Our target is the DUF5666 domain-containing protein from Acidobacteriota.

Target sequence: MLNRTMNRFRRLVIVMLSFGALAAAQRPTTTPSQRAVTPAQINGVYKYDRNDFRVLALGHNKLKVQFNGEWMTRGGYPNIGEAIGEATINGNVATFIPGDTTKCKITMTFLRNKMIVEQEGLDADCGFGHNVMASGTYRRVRAGRPRWIPIPK

Starting binder, a 93-residue minibinder: MTPFEEFEKKLEEAEKGKIKTKEGFVELLEAFLKTFGSDVDVQEELKSLGIDPKDIEFLKNSPKINIDIEEVIDLMKAYYNGYKNFERRLKKQ

Structure prediction before any mutation:
């Protein structure tokens, strides 16, 4: 009944409401470049609940991004979501697409020492385990170049 | 072939659009349950989608499936992803 059910409900509600506001829903959700950010403003480690993001500006409107998330089962061990790759930033808004799917899009809006994340796509669409969702408001807990979590081969 | 490997193969076929029948979907669901069926969260999620995991014979005998097959497949994929992600975390290079 938990995060997956709420995620499905939120997707259905958003789609239904967005259909009723079709003209507004067709607009890009990204903020124009007037809110541009610097590497010093966005580099670091961001945390929300059992999730984290590691972010490094690469120049040329590109970021390296790593997501790690967990959802604790009733059995006491986690469902796990992981993703690493490049994102494209415009102004203060970055788009991260894990893997090669068009069903998953993660939008990251950088604010002062925080980052608002909105996930489009189900946990399944993003390669995440059950109930792992990236959406949330993350606080930057460490500035500067992050240390990457190794991903076993 | 382990139950998980059987499920993995059938899930891949479903994602490629090769499962076109009720019987094919039920076989996929049976393979999923062999691997994940004892998980309480799996049981609750399937029930919320209209599937009693303890009575799959009802689905076999129904003239039509009155459930959202894509939602069920999405659930199965999420459990598959979780298994693969956890398996990778346990293996060290």
């Amino acid at each position: 009944m938990l995060n997956r059910t709420m995620n499905r409900f939120r997707r259905l509600v958003i789609v239904m409401l967005s259909f009723g506001a079709l003209a507004a829903a067709q607009r890009p959700t990204t903020t124009p470049s007037q809110r541009a950010v610097t590497p010093a403003q966005i580099n670091g480690v961001y945390k929300y609940d059992r999730n984290d993001f590691r972010v490094l500006a690469l120049g040329h409107n590109k970021l390296k991004v790593q997501f790690n998330g967990e959802w604790m089962t009733r059995g006491g061990y986690p469902n796990i979501g992981e993703a690493i790759g490049e994102a494209t930033i415009n102004g203060n808004v970055a788009t991260f697409i894990p893997g090669d799917t068009t069903k998953c899009k993660i939008t990251m809006t950088f604010l002062r020492n925080k980052m608002i994340v909105e996930q489009e796509g189900l946990d399944a669409d993003c390669g995440f385990g059950h109930n792992v969702m990236a959406s949330g408001t993350y606080r930057r807990v460490r500035a500067g170049r992050p240390r990457w979590i190794p991903i076993p081969k | 072939m382990t139950p998980f490997e059987e499920f993995e193969k059938k899930l891949e076929e479903a994602e490629k659009g090769k499962i076109k029948t009720k019987e094919g979907f039920v076989e996929l669901l049976e393979a999923f349950l062999k691997t994940f069926g004892s998980d309480v969260d799996v049981q609750e999620e399937l029930k919320s989608l209209g599937i009693d995991p303890k009575d799959i014979e009802f689905l076999k005998n129904s003239p039509k499936i009155n459930i959202d097959i894509e939602e069920v497949i999405d659930l199965m994929k999420a459990y598959y992803n979780g298994y693969k992600n956890f398996e990778r975390r346990l293996k060290k290079q």

Everything you hear today about structure or binding is computed from predicted interfaces; nobody has measured any of it.

## Mutant 1: D41T, N85R

The starting design is our first parent sequence. Two replacements go in. Asp41, on the binder's helix 3, forms a salt bridge with the target's Arg74. Asn85, on helix 5, uses its side chain to hydrogen-bond the backbone of target residues Ile80 and Gly127, and it packs against Ile80.

Relative to the parent sequence, the pair is predicted to disfavor complex formation with the target. The model no longer places either new residue with confidence. A likely factor is that threonine carries no charge to pair with Arg74, though we can't separate the two edits. The parent sequence stays.

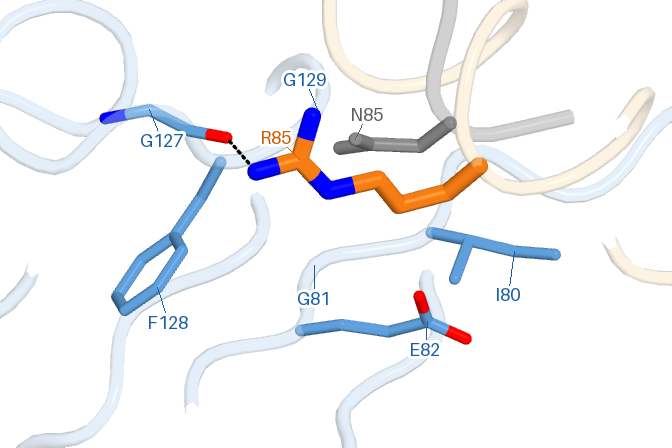
N85R on the binder, with the old side chain in gray, the new one in orange and target residues Ile80, Glu82 and Gly127 among those in blue. Each close-up shows one of several predicted models, with close polar atoms joined by dashes; the text counts only contacts that most of the models share.

## Mutant 2: V40I, L49F, N81W, F86R

Four replacements now. Val40 and Leu49, on helix 3, only graze the target's Arg74 and Arg8. On helix 5, Asn81 hydrogen-bonds through its side chain to the backbone of Ala124 and Phe128 and rests on Gly127 and Phe128, while Phe86 packs on Ile80.

Our model estimates that this set greatly diminishes binding, and the interface can't be placed reliably. Perhaps tryptophan is too large for Asn81's site, and it can't replace both backbone hydrogen bonds. With four edits, that remains a suspicion. We keep the parent sequence.

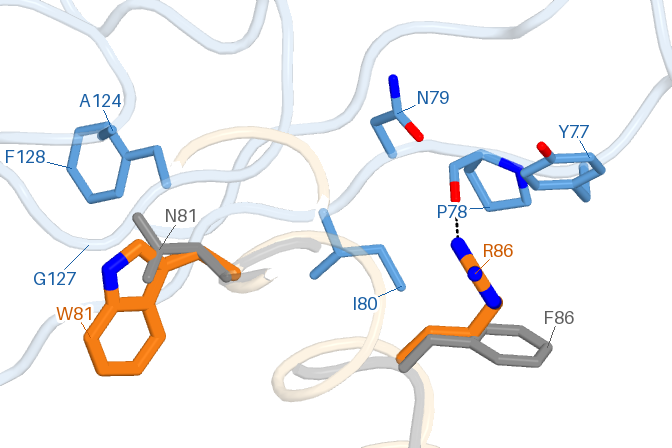
N81W and F86R on the binder, facing target residues including Ile80, Ala124, Gly127 and Phe128.

## Mutant 3: E71Q, L75H

Both replacements sit on helix 5. Glu71 lightly touches the target's Arg4 and Arg8. Leu75 packs against the target's His130.

This mutant is predicted to be a much weaker binder than the parent sequence, again without a dependable pose. Histidine is more polar than leucine, so it may be a poorer packing partner here; the loss of Glu71's negative charge near two arginines could also matter. The parent sequence is unchanged.

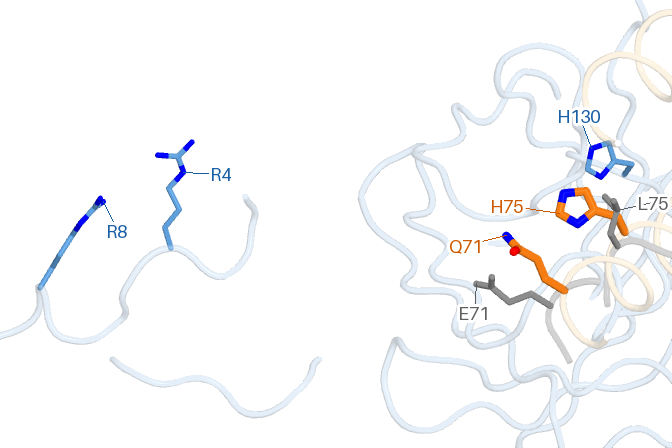
L75H and E71Q on the binder, with target residues Arg4, Arg8 and His130.

## Mutant 4: L49F, E70Q

Leu49, on helix 3, brushes the target's Arg8. The binder's Glu70, at the start of helix 5, has no steady contact with the target.

The double change is predicted to help binding, and it becomes the new parent sequence. Yet neither Phe49 nor Gln70 makes a steady contact, so the contacts don't explain the gain. Notice that L49F also appeared in mutant 2, in different company.

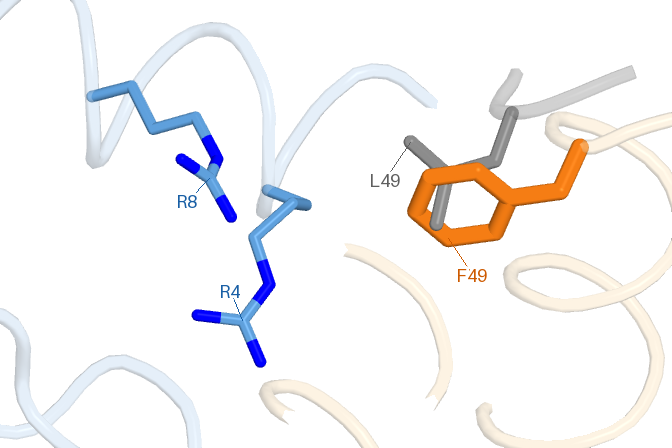
L49F on the binder, near target residues Arg4 and Arg8.

## Mutant 5: D39P, R88Q

Asp39 lies in the loop before helix 3 and hydrogen-bonds the target's Tyr77. Arg88, late in helix 5, forms a salt bridge with the target's Glu82 and packs on Ile151.

Predicted binding verdict for D39P with R88Q: much worsened. The modelled interface is no longer dependable. Glutamine is neutral, so it can't keep the salt bridge with Glu82, and proline can't reproduce the aspartate side chain's hydrogen bond. Either loss might contribute. We return to the parent sequence from mutant 4.

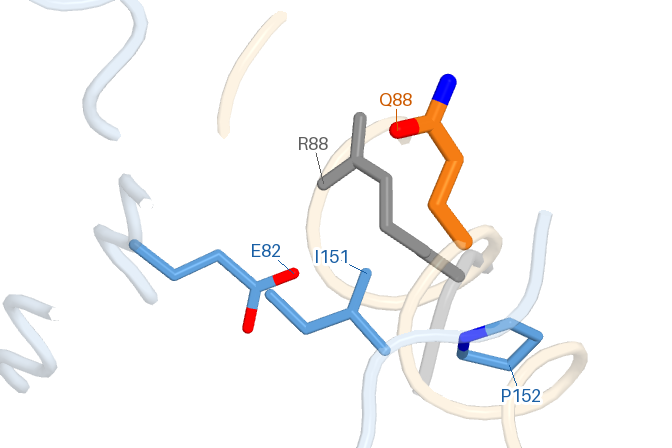
R88Q laid onto the earlier design's pose, with target residues Glu82, Ile151 and Pro152.

## Mutant 6: E45K, N85I

Glu45, on helix 3, hydrogen-bonds and packs on the target's His130. Asn85 is back, with its side-chain hydrogen bonds to the backbone of Ile80 and Gly127, and packing on Ile80 and Glu82.

The entry for this mutant reads: greatly improved binder, as predicted. It becomes the parent sequence. Lys45 now hardly reaches His130, whereas Ile85 packs on the target's Ile80, Gly81 and Glu82. Elsewhere, Arg88 gains packing on Pro152, while Ala78, Phe86 and Arg89 each lose a contact. A greasy side chain beside Ile80 probably suits this spot, but E45K came along too.

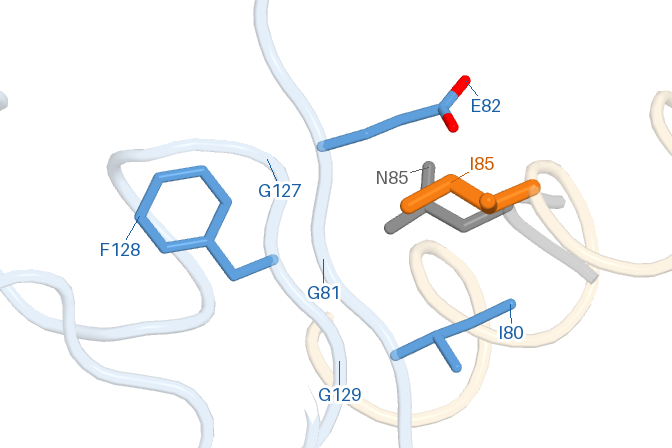
N85I on the binder, with target residues including Ile80, Gly81 and Glu82.

## Mutant 7: D39E, D41E, E71V, G82V

Asp39 hydrogen-bonds the target's Tyr77. Asp41 holds Arg74 by a salt bridge and a side-chain hydrogen bond to its backbone. Glu71 has no steady contact, and Gly82, on helix 5, just skims Ile80 and Gly129.

Relative to the parent sequence, these four replacements are predicted to strongly disfavor complex formation. No trustworthy pose remains. D39E and D41E keep the charge but lengthen the side chain, so charge alone may not be enough; G82V also adds bulk on the helix. The parent sequence stands.

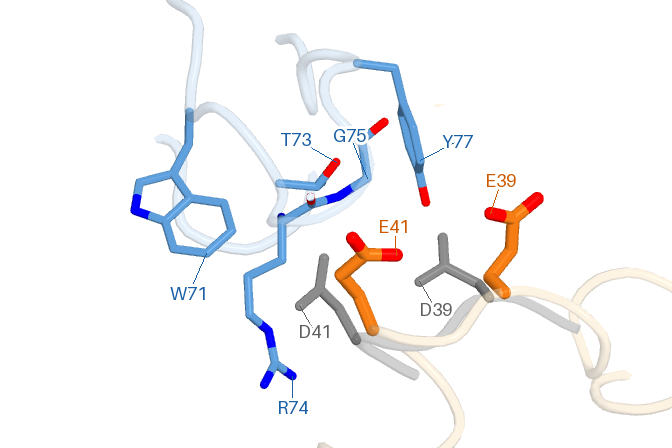
D41E and D39E laid onto the earlier design's pose, with target residues including Arg74 and Tyr77.

## Mutant 8: K45N, A78F

Lys45 has only its slight touch on His130. Ala78, on helix 5, packs against the target's Ala124 and His130.

Our model estimates that the pair sharply diminishes binding, with no settled interface. Phenylalanine is far bulkier than alanine, and a surface already in contact with Ala78 may have no room for it. The parent sequence carries on.

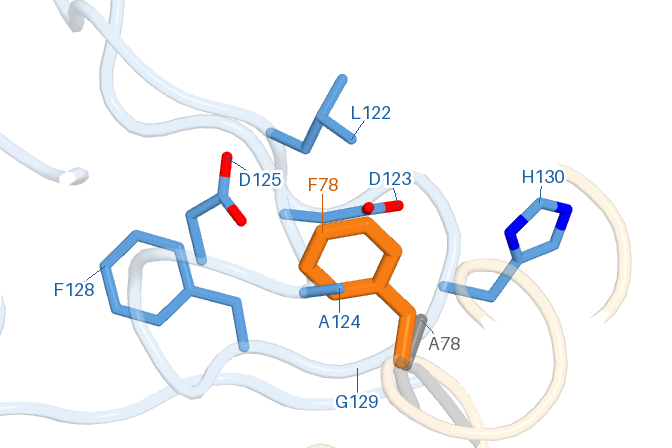
A78F laid onto the earlier design's pose, with target residues including Ala124, Gly129 and His130.

## Mutant 9: Y79F, I85L

Tyr79, on helix 5, packs on the target's His130. Ile85 packs on Ile80, Gly81 and Glu82.

This mutant is predicted to be a much weaker binder than the parent sequence. Here is the puzzle: Phe79 still packs on His130, and Leu85 still packs on the same three residues. The listed contacts don't account for the drop. We keep the parent sequence from mutant 6.

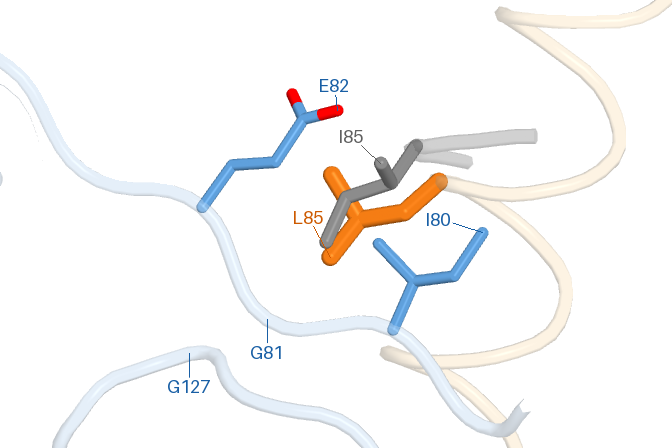
I85L on the binder, with target residues Ile80, Gly81, Glu82 and Gly127.

## Mutant 10: K20T, D39L, K45T, L75F

Lys20, in a loop, has no steady target contact. Asp39 hydrogen-bonds Tyr77, Lys45 grazes His130, and Leu75 packs on His130.

Together these changes are predicted to help binding, and we have a new parent sequence. Leu39 packs on Tyr77; Thr45 and Phe75 both pack on His130. Asp41 gives up its contacts with Arg74, gaining a hydrogen bond to Asn79 and one from its own backbone to Tyr77, while Val40 now packs on Gly75. Extra nonpolar and aromatic contact may help, but no single edit can claim the credit.

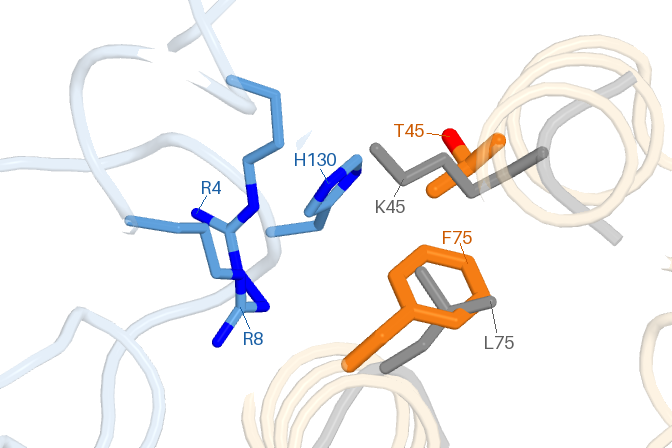
L75F and K45T on the binder, with target residues Arg4, Arg8 and His130.

## Mutant 11: E44W, Y79F

Glu44, on helix 3, packs on the target's Arg74 and forms a salt bridge with it. In this parent sequence, Tyr79 hydrogen-bonds Tyr77 and Asn79 of the target and packs on His130.

Predicted binding verdict for E44W with Y79F: far worse. Trp44 still packs on Arg74, but Phe79 only skims His130. The pose shifts, and contacts from Leu39, Val40 and Asp41 disappear. Phenylalanine lacks tyrosine's hydroxyl, which plausibly costs the hydrogen bonds. The parent sequence remains.

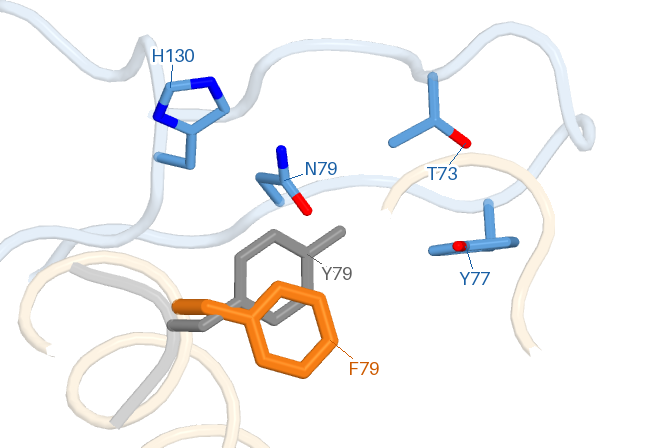
Y79F on the binder, with target residues Thr73, Tyr77, Asn79 and His130.

## Mutant 12: E44Q, D74N

Glu44 has the same packing and salt bridge with Arg74. Asp74, on helix 5, packs on the target's Leu122.

The entry for this mutant reads: equivalent binder, as predicted. Gln44 only lightly touches Arg74, while Asn74 still packs on Leu122. Both edits remove a negative charge, so neither charge looks essential, unless one change offsets the other. The parent sequence isn't replaced.

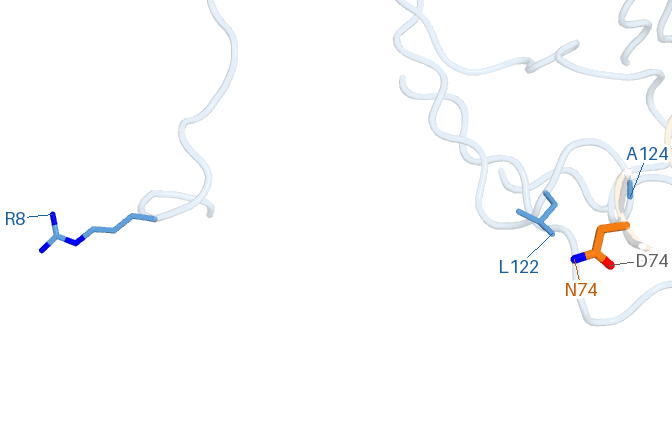
D74N on the binder, with target residues Arg8, Leu122 and Ala124.

## Mutant 13: D74A, F75Y, K77V, R89L

All four sit on helix 5. Asp74 packs on Leu122, Phe75 on His130 and Lys77 on Ala124. Arg89 forms a salt bridge with Glu82.

Relative to the parent sequence, this set is predicted to strongly disfavor complex formation, and the pose is lost. Leucine can't make Arg89's salt bridge, which is one plausible cause among four edits. We stay with the parent sequence.

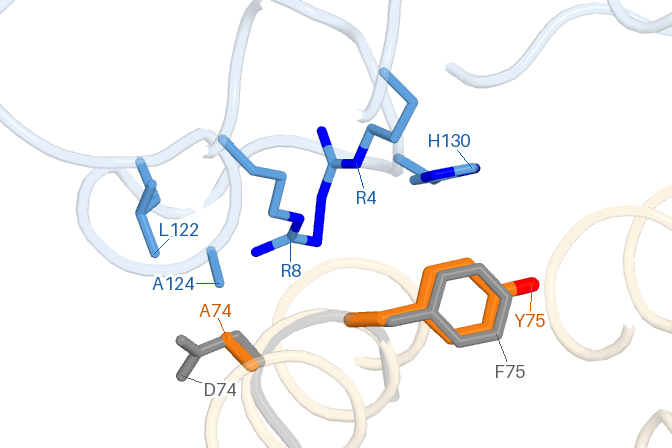
D74A and F75Y laid onto the earlier design's pose, with target residues including Leu122 and His130.

## Mutant 14: E44A, F75W, Y79P, R88Q

Glu44 pairs with Arg74, and Phe75 packs on His130. Tyr79 hydrogen-bonds Tyr77 and Asn79 and packs on His130. Arg88 pairs with Glu82 and packs on Ile151 and Pro152.

Our model estimates that these replacements severely diminish binding; the complex has no reliable placement. Proline commonly disrupts helices, and position 79 lies within helix 5, so Y79P is a strong suspect, though not an isolated one. The parent sequence holds.

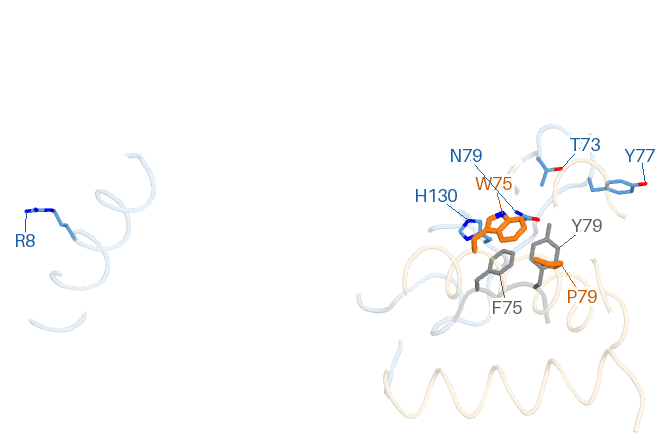
Y79P and F75W on the binder, with target residues including Tyr77, Asn79 and His130.

## Mutant 15: V40A, R88L

Val40 packs on the target's Gly75. Arg88 has its salt bridge with Glu82 and its packing on Ile151 and Pro152.

This mutant is predicted to be a weaker binder than the parent sequence. Ala40 has no steady contact, Leu88 merely grazes Pro152 and Lys153, and Asp41 loses its backbone hydrogen bond to Tyr77. Losing the positive charge opposite Glu82 is a likely contributor, alongside the smaller side chain at 40.

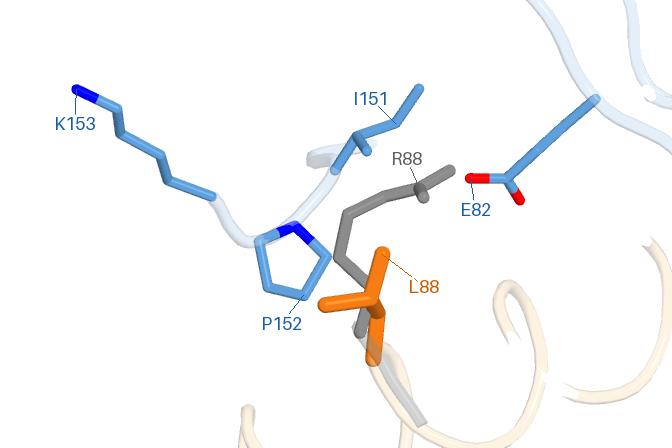
R88L on the binder, with target residues Glu82, Ile151, Pro152 and Lys153.

## The overall best

That leaves mutant 10 as the overall best, predicted to bind far better than the starting design. It carries K20T, D39L, E45T, L49F, E70Q, L75F and N85I.

Final binder: MTPFEEFEKKLEEAEKGKITTKEGFVELLEAFLKTFGSLVDVQETLKSFGIDPKDIEFLKNSPKINIDIQEVIDFMKAYYNGYKIFERRLKKQ

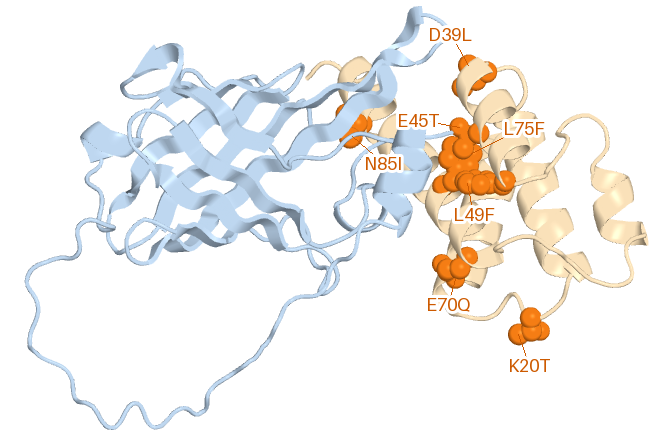
The whole final complex, with the target in pale blue, the binder in pale orange and the side chains that differ from the start as orange spheres.

## What this target wants from a binder

The predictions favor a binder that lays helix 5 along the target, with helix 3 and the loop before it adding contacts.

Near the target's Glu82, keep arginine at 88: glutamine and leucine both came in worse, always with other edits. Arg89 pairs there too, though its only test was in a group of four. At 85, isoleucine looks suited to packing on Ile80; arginine and leucine appeared in weaker mutants.

Around His130, the best design has threonine at 45, phenylalanine at 75 and tyrosine at 79. Be wary of changing Tyr79: both mutants with phenylalanine and the one with proline fell far behind. Small Ala78 and polar Asn81 also look worth keeping, since their bulky replacements sat in failing combinations.

On the other side, leucine at 39 can pack on Tyr77, and aspartate at 41 is the safer choice, as threonine and glutamate both appeared in weaker mutants. Glu44's charge seems dispensable, given the neutral result with glutamine.

So what should you avoid? The predictions warn against losing the charge at 88, crowding the small or polar sites on helix 5, and putting proline within that helix. Most edits traveled together, so treat these as leads to test one at a time.